The target was an RNA polymerase sigma-70 region 3 domain-containing protein from Lachnospiraceae.

Target sequence: MYMDERQKAKLTEEFMPLAMKIAAEMDDGTIPIEDLTQEAFVGLVAGLHILSQYEEKLEGISLGSTLERAIREQILIAQEEQKALAKRDDQLLVQVELLNRSINALTESLGTKPTIDEVANDMGVPQDTVIEILKLMGETLPEGDAYKENREYWADNPALRKFME

Starting nanobody, numbered sequentially along the chain: EVQLVESGGGLVQTGDSLRLSCAASGSALSNYLTAWFRQAPGKQRELVARVSVDGATNYADFAKVRFTISRDTAKQTVYLQMSSLRPEDTAVYYCAVIRRSRLYWGQGTQVTVSS

In silico complex, binder last:
Amino acid sequence: MYMDERQKAKLTEEFMPLAMKIAAEMDDGTIPIEDLTQEAFVGLVAGLHILSQYEEKLEGISLGSTLERAIREQILIAQEEQKALAKRDDQLLVQVELLNRSINALTESLGTKPTIDEVANDMGVPQDTVIEILKLMGETLPEGDAYKENREYWADNPALRKFME
Amino acid sequence: EVQLVESGGGLVQTGDSLRLSCAASGSALSNYLTAWFRQAPGKQRELVARVSVDGATNYADFAKVRFTISRDTAKQTVYLQMSSLRPEDTAVYYCAVIRRSRLYWGQGTQVTVSS
Repeated sequence: MYMDERQKAKLTEEFMPLAMKIAAEMDDGTIPIEDLTQEAFVGLVAGLHILSQYEEKLEGISLGSTLERAIREQILIAQEEQKALAKRDDQLLVQVELLNRSINALTESLGTKPTIDEVANDMGVPQDTVIEILKLMGETLPEGDAYKENREYWADNPALRKFME
Repeated sequence: EVQLVESGGGLVQTGDSLRLSCAASGSALSNYLTAWFRQAPGKQRELVARVSVDGATNYADFAKVRFTISRDTAKQTVYLQMSSLRPEDTAVYYCAVIRRSRLYWGQGTQVTVSS
């Protein structure tokens, strides 16, 4: 509040090199450096906003130390969010692999392609999980729920057939 | 938003090696988890190998010994080096990238391994 907008702009310019240095220092490859630099800038602005809440002059406060902490915290938050998303994406690919194994095993034992319900039961997951994985793999699924117990939608999937010939 | 182009497929003999390439337009591949899939006749698409944003790799069991995924960050290209090819490796090979639980597919490149 007591740090006006001109002073915030001045300090932003003054501490931008620190934000860029910290972004380069903390770069672990999880986020592109351009995006990591933007996160560092967000941290800098957030730190200045917190400091602007003081009713008195900023004397006795280490601006550099306070801003550095805010920058590092914002970068860590962004890195951890990206790592969680990447882990979720990796787990999705594990589920694709499990789906393929289930379909292959059920096809062999049944002598025909399995239903979505049979695959879901074999995998121990809800039908919606199987449907999401099929959509990810490029399946165009009919509306409604009837196809989930039907074997024929497997036989006539044009997206898969054009790659099998 | 992301367009992928695979290349390097073809007709080869059993025992040969082949290197597949995947390039992206519009975005850097190093920002994505990148994977190779294949689809053999009469089968569903199956994961072959993947490389995460941080460079970590993972392989399907059939690929662990004979295939290597790698990324060239300068060229923004992901490779699949295949060696000791067998007729059962015959398939259309697809490059895919994953971000935010969305897969983006290339058009595929045919690999045919004859006896």

All structures and binding outcomes below were predicted by computer, and none was measured.

The first trial changed the binder's Ser52 to Tyr, and the model expected binding to fall relative to the template (the best design so far, here the starting nanobody). The CDR2 serine had only grazed target Asp90, whereas the tyrosine lay against it and formed a hydrogen bond. Elsewhere, binder Gln39 and Gln44 gained contacts, while binder Arg45 lost its contact with target Met137. These changes did not clearly explain the decline, and the mutation was dropped.

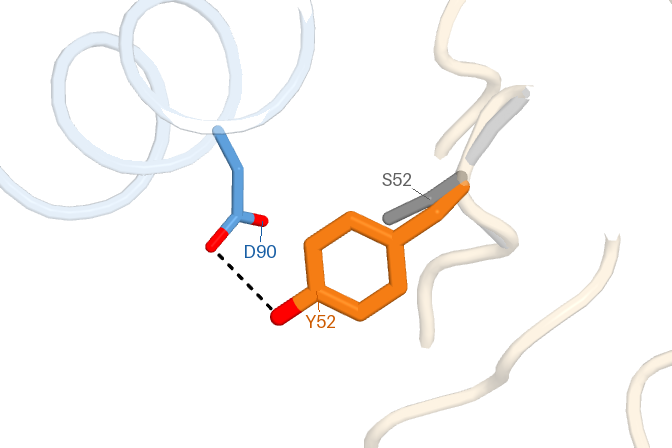
Ser52 to Tyr beside target Asp90, with the old binder laid onto the new pose and, as in all close-ups, the old side chain gray, the new one orange and target residues blue. Throughout, dashed lines are the polar contacts of just the one model drawn; a bond that most other predictions lack is treated as absent in the text.

The next trial changed Leu33 to Lys in CDR1. In silico, affinity declined sharply relative to the template. The leucine had rested against target Asp89, Asp90 and Leu93, and the lysine variant could not be placed reliably on the target. Although the aspartates might seem to invite a positive charge, the result suggested that a nonpolar fit beside Leu93 mattered more.

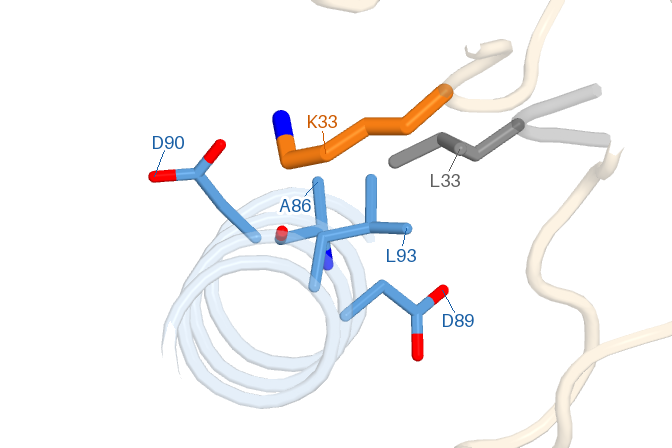
Leu33 to Lys, with target Ala86, Asp89, Asp90 and Leu93.

For Arg99 to Ser in CDR3, the predicted outcome was a loss against the template. The arginine had made only marginal contact with target Asp89, and the serine made no lasting contact at all. Binder Arg45 again lost target Met137. So little direct contact was at stake that the cause may have been the removal of a positive charge near an acidic stretch of the target.

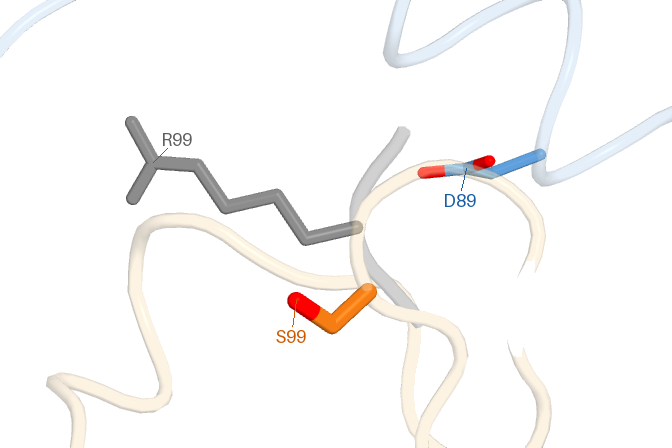
Arg99 to Ser near target Asp89.

With Ile98 changed to Tyr, modelled binding weakened greatly. This CDR3 isoleucine had sat against target Asp89 and Leu93, and no dependable binding arrangement emerged for the variant. The aromatic ring was probably too bulky for the space between the loop and the target helix.

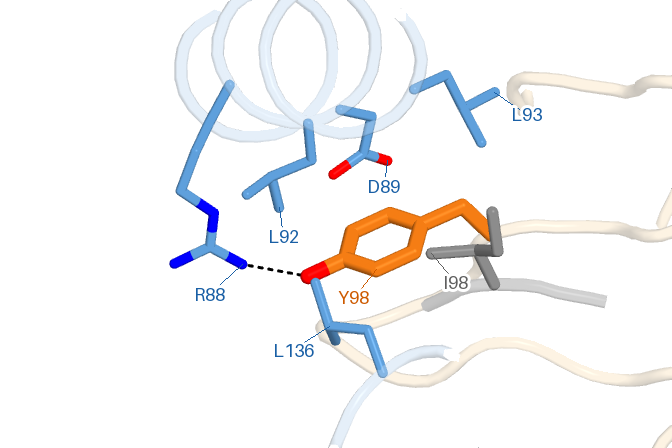
Ile98 to Tyr, with target Arg88, Asp89, Leu92, Leu93 and Leu136.

With Arg50 changed to Ile in CDR2, predicted binding was far weaker than for the template. The arginine had formed a salt bridge with target Asp90 while also lying against Leu93, a dual role suited to its charged tip and long aliphatic stem. The variant's position on the target was uncertain. Isoleucine offered nonpolar surface but no polar partner for the aspartate, which may account for the loss.

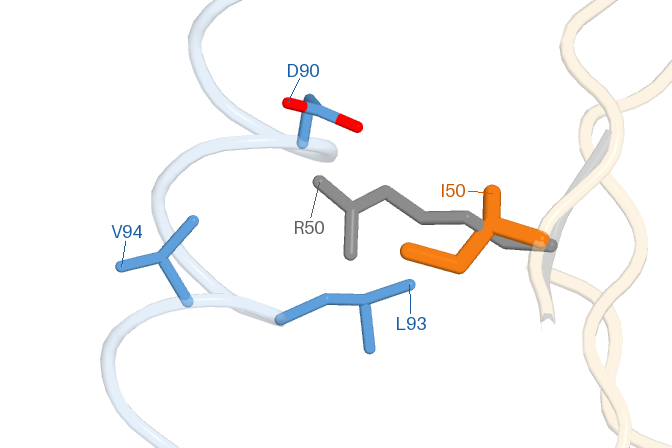
Arg50 to Ile, with the variant laid onto the earlier design's pose beside target Asp90, Leu93 and Val94.

When Ser101 was changed to Trp in CDR3, the complex was predicted to be about as stable as before. The backbone hydrogen bond to target Asp89 survived, as it did not require a particular side chain. The indole added contacts with target Arg88 and Leu92, but binder Leu103 lost its contact with target Leu136. Gain and loss may have cancelled, and the template remained the starting nanobody.

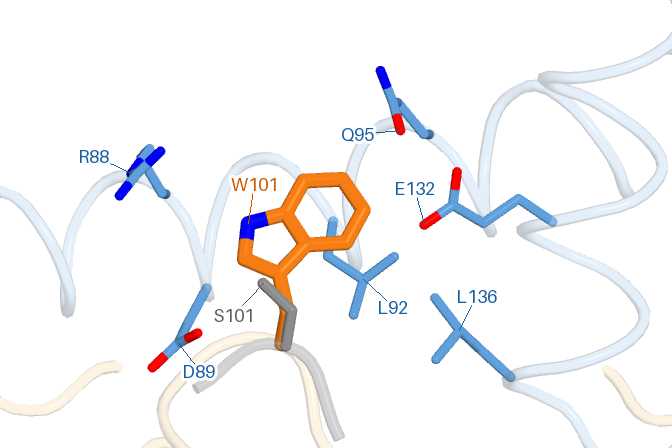
Ser101 to Trp, with nearby target residues including Arg88, Asp89, Leu92 and Leu136.

For Ile98 to Val, the model expected binding to rise. Valine touched the same target residues as isoleucine, Asp89 and Leu93, so the contacts alone did not explain the gain. Together with the tyrosine result, it suggested a tight site where a slightly smaller nonpolar side chain fitted more easily. The mutation was carried forward, and this variant became the template.

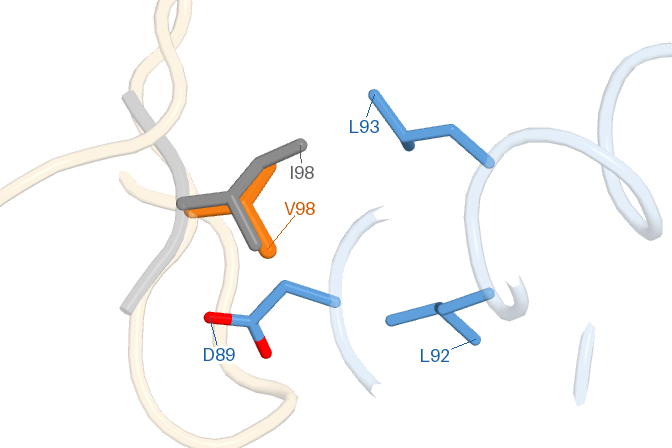
Ile98 to Val, with target Asp89, Leu92 and Leu93.

The following trial changed Arg99 to Lys, and in silico affinity was on par with the template. The arginine had brushed target Gln82 and Asp89, while the lysine had no persistent partner. Binder Ser101 gained a hydrogen bond to target Asp89. Since lysine was tolerated where serine had not been, a long, positively charged side chain appeared more important here than any specific contact. The template kept its arginine.

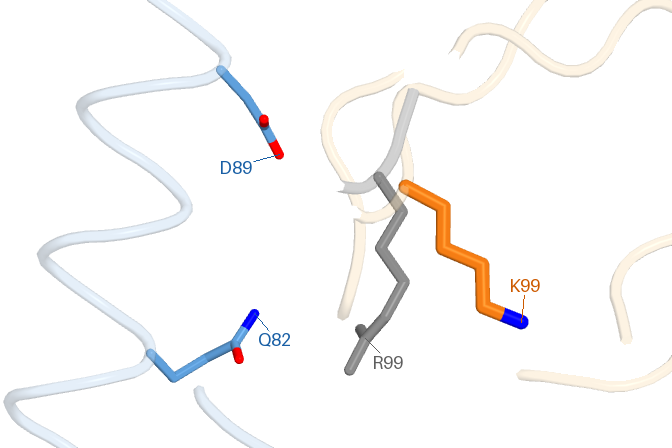
Arg99 to Lys near target Gln82 and Asp89.

For Leu103 to Glu in CDR3, the computed outcome was a large loss against the template. The leucine had made a hydrophobic contact with target Leu136, and the model found no convincing complex for the variant. Burying a carboxylate against nonpolar side chains is costly because it gives up water without gaining a partner, and this was the likely penalty.

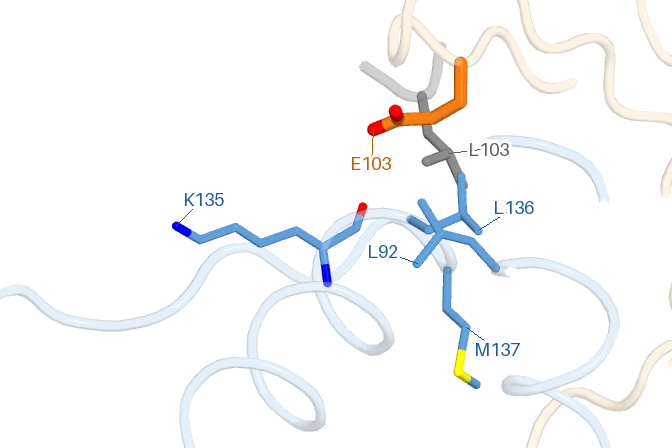
Leu103 to Glu, with target Leu92, Lys135, Leu136 and Met137.

With Arg50 changed to Asp, predicted binding weakened severely. In place of the salt bridge to target Asp90 and the contact with Leu93, the model gave no trustworthy interface. The mutation shortened the side chain and reversed its charge, so repulsion from Asp90, and perhaps from nearby target Glu97, was a plausible cause.

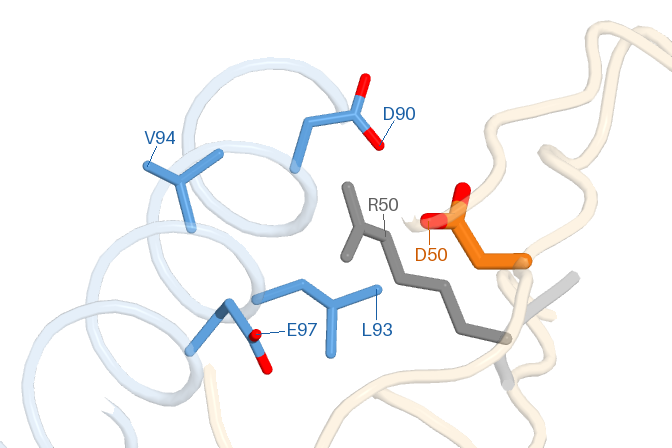
Arg50 to Asp, with target Asp90, Leu93, Val94 and Glu97.

Leu33 to Lys was then tried on the template carrying Val98. With the lysine in place, modelled binding was far weaker than for that template. The leucine had still been seated against target Asp89, Asp90 and Leu93, and the variant again lacked a well-defined position. The smaller residue at binder position 98 had evidently not made a charge at position 33 acceptable.

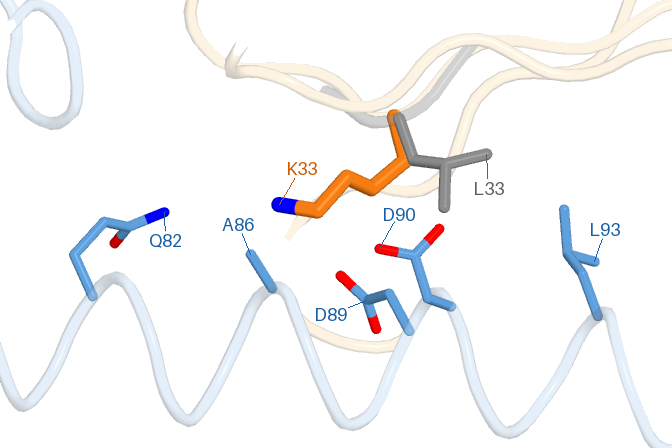
Leu33 to Lys, with the variant laid onto the earlier design's pose beside target Gln82, Ala86, Asp89, Asp90 and Leu93.

When Ser52 was changed to Asn, the complex was expected to be about as stable as before. In this template the serine formed a hydrogen bond to target Asp90, and the asparagine preserved it. Small polar side chains thus seemed interchangeable here, whereas the much larger tyrosine had fared worse despite bonding to the same aspartate. Serine was retained.

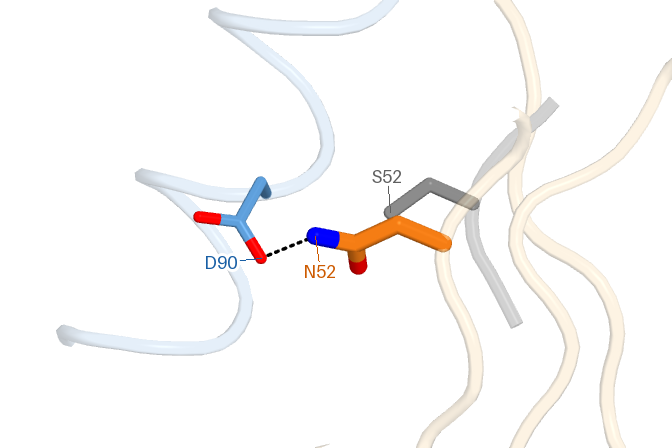
Ser52 to Asn beside target Asp90.

For Leu103 to Asp, the model expected binding to fall steeply. The leucine that had touched target Leu136 gave way to a short, charged side chain, and the variant could not be docked with any certainty. Both acidic residues had now given the same result, pointing to a mismatch between negative charge and this hydrophobic patch, regardless of side-chain length.

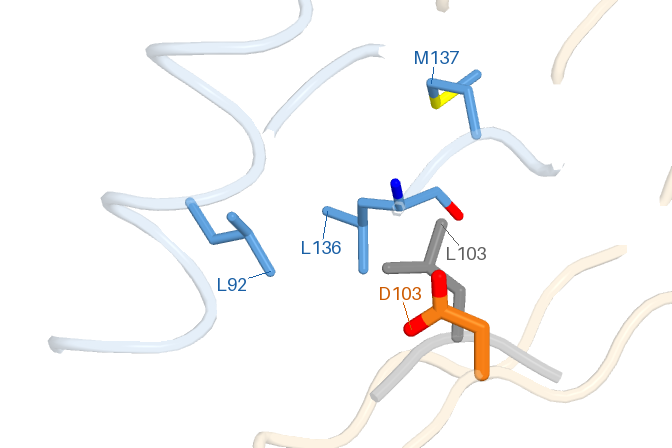
Leu103 to Asp, with the variant laid onto the earlier design's pose beside target Leu92, Leu136 and Met137.

The next trial changed Arg50 to Asn, and in silico affinity declined relative to the template. The asparagine kept the contact with target Leu93 but lost the salt bridge to Asp90. The decline was milder than those seen with isoleucine or aspartate. A neutral polar group was presumably easier to accommodate beside Asp90 than a nonpolar or acidic one, although none matched arginine.

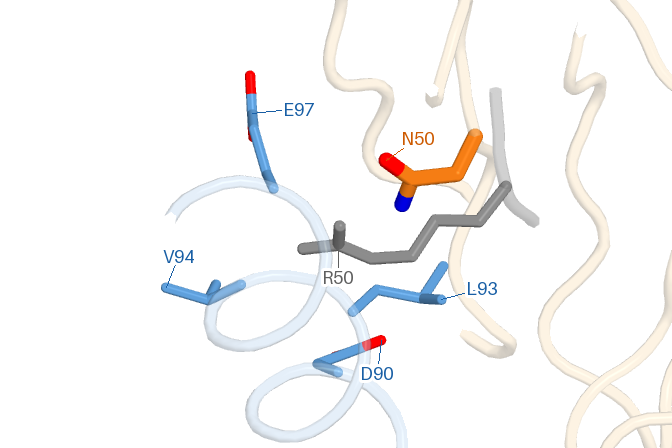
Arg50 to Asn, with target Asp90, Leu93, Val94 and Glu97.

For Leu33 to Phe, the predicted outcome was a large loss against the template. The leucine's contacts with target Asp89, Asp90 and Leu93 were not replaced by any reliably modelled interface. Because phenylalanine is also nonpolar, hydrophobicity alone was apparently insufficient. Read alongside the lysine trials, this suggested that the site depended on leucine's size and shape as well.

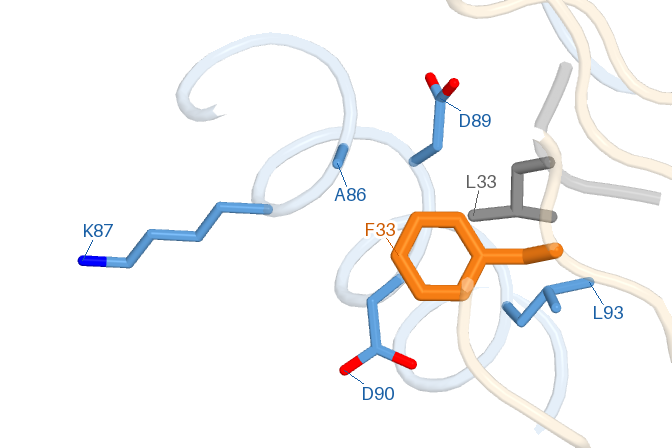
Leu33 to Phe, with target Ala86, Lys87, Asp89, Asp90 and Leu93.

With Asn31 changed to Tyr in CDR1, predicted binding improved. The asparagine had touched only Pro32 of a target loop, whereas the tyrosine extended along Gly29, Thr30, Ile31 and Pro32. Aromatic rings sit well against proline and exposed backbone, and this broader coverage probably supplied the gain. In the framework, a hydrogen bond to target Asn104 passed from binder Gln44 to Glu46, and in CDR2 binder Val53 lost contact with target Ala86. Tyr31 joined Val98 in the template.

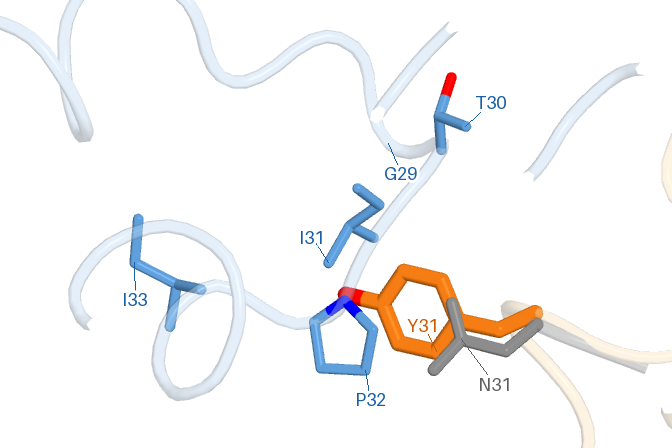
Asn31 to Tyr, with the old binder laid onto the new pose beside target Gly29, Thr30, Ile31, Pro32 and Ile33.

With Leu103 changed to Phe, computed binding was stronger than for the template. The leucine had reached only target Leu136, while the ring contacted Leu92, Leu93, Leu136 and Met137. Binder Phe37 in the framework also gained contacts with target Leu93 and Val96, although binder Arg45 lost Met137. The larger nonpolar side chain appeared to fill out the hydrophobic patch that had rejected both acidic residues. Phe103 was added to the template.

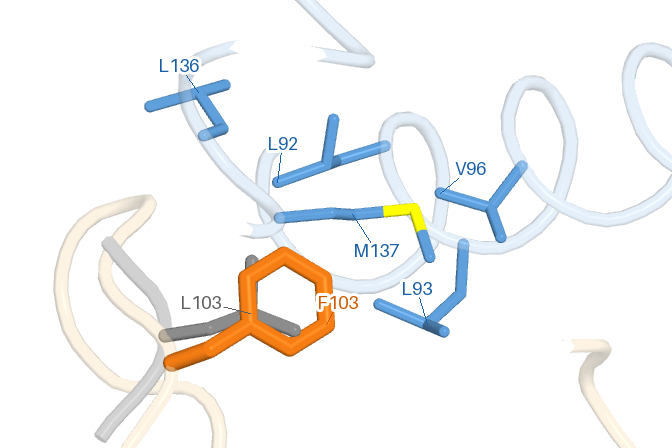
Leu103 to Phe, with target Leu92, Leu93, Val96, Leu136 and Met137.

When Val98 was changed to Arg, the complex was predicted to be less stable than the template. The arginine formed a salt bridge with target Asp89 and reached Leu85 and Leu136, but it gave up valine's contact with Leu93, and the binder shifted on the target. Binder Tyr31 gained a backbone hydrogen bond to target Gln82, and binder Tyr32 engaged target Pro32 and Asp35. However, binder Leu33 lost its contact with target Asp90, and binder Gly42 and Glu46 lost theirs with target Lys113 and Asn100, respectively. As with tyrosine, the site seemed too tight for a large side chain, and the new salt bridge did not appear to repay the displacement. Valine was retained.

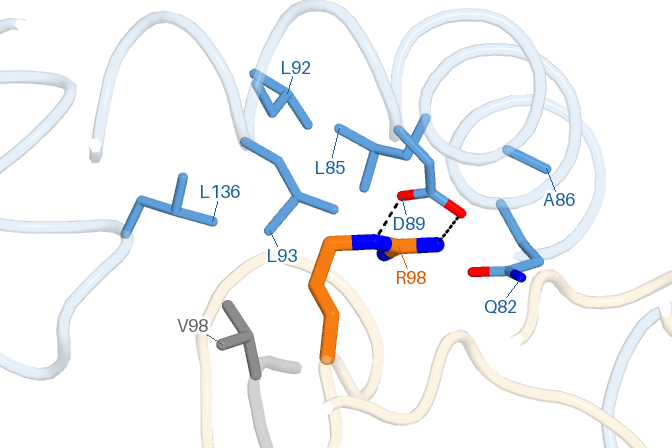
Val98 to Arg, with nearby target residues including Leu85, Asp89, Leu93 and Leu136.

The best design overall combined Asn31 to Tyr, Ile98 to Val and Leu103 to Phe. It was predicted to bind far better than the starting nanobody, with a confidently modelled interface.

Final sequence: EVQLVESGGGLVQTGDSLRLSCAASGSALSYYLTAWFRQAPGKQRELVARVSVDGATNYADFAKVRFTISRDTAKQTVYLQMSSLRPEDTAVYYCAVVRRSRFYWGQGTQVTVSS

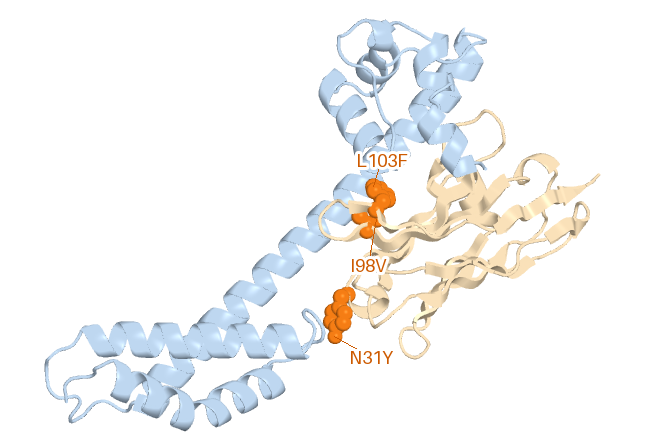
The whole final complex, with the target pale blue, the binder pale orange and the side chains that differ from the start shown as orange spheres.

Overall, the predictions favored close nonpolar contact around target Leu93, with side-chain size matched to each site. That meant leucine at binder position 33, a small branched residue such as valine at 98, and phenylalanine at 103 to reach across target Leu92, Leu93, Leu136 and Met137. Tyrosine at binder position 31 was favored for covering the target loop from Gly29 to Pro32.

Near target Asp89 and Asp90, the predictions favored a small hydrogen-bonding residue at binder position 52, arginine or lysine at 99, and arginine at 50. Binder Arg50 outperformed every replacement, although in the final model it contacted target Leu93 without the earlier salt bridge. Binder Arg100 and Ser101 held target Asp89 through backbone hydrogen bonds. The framework, which was not mutated, also carried part of the interface, notably binder Phe37 against target Leu93, Val96 and Met137, binder Arg45, Glu46 and Leu47 around target Asn100, and binder Asp61 in a salt bridge with target Arg101.

The substitutions to avoid, according to the predictions, were acidic residues at binder positions 50 and 103, loss of the positive charge at 50 or 99, aromatic bulk at 33, 52 or 98, and long basic side chains at 33 or 98, even with the target's aspartates close by.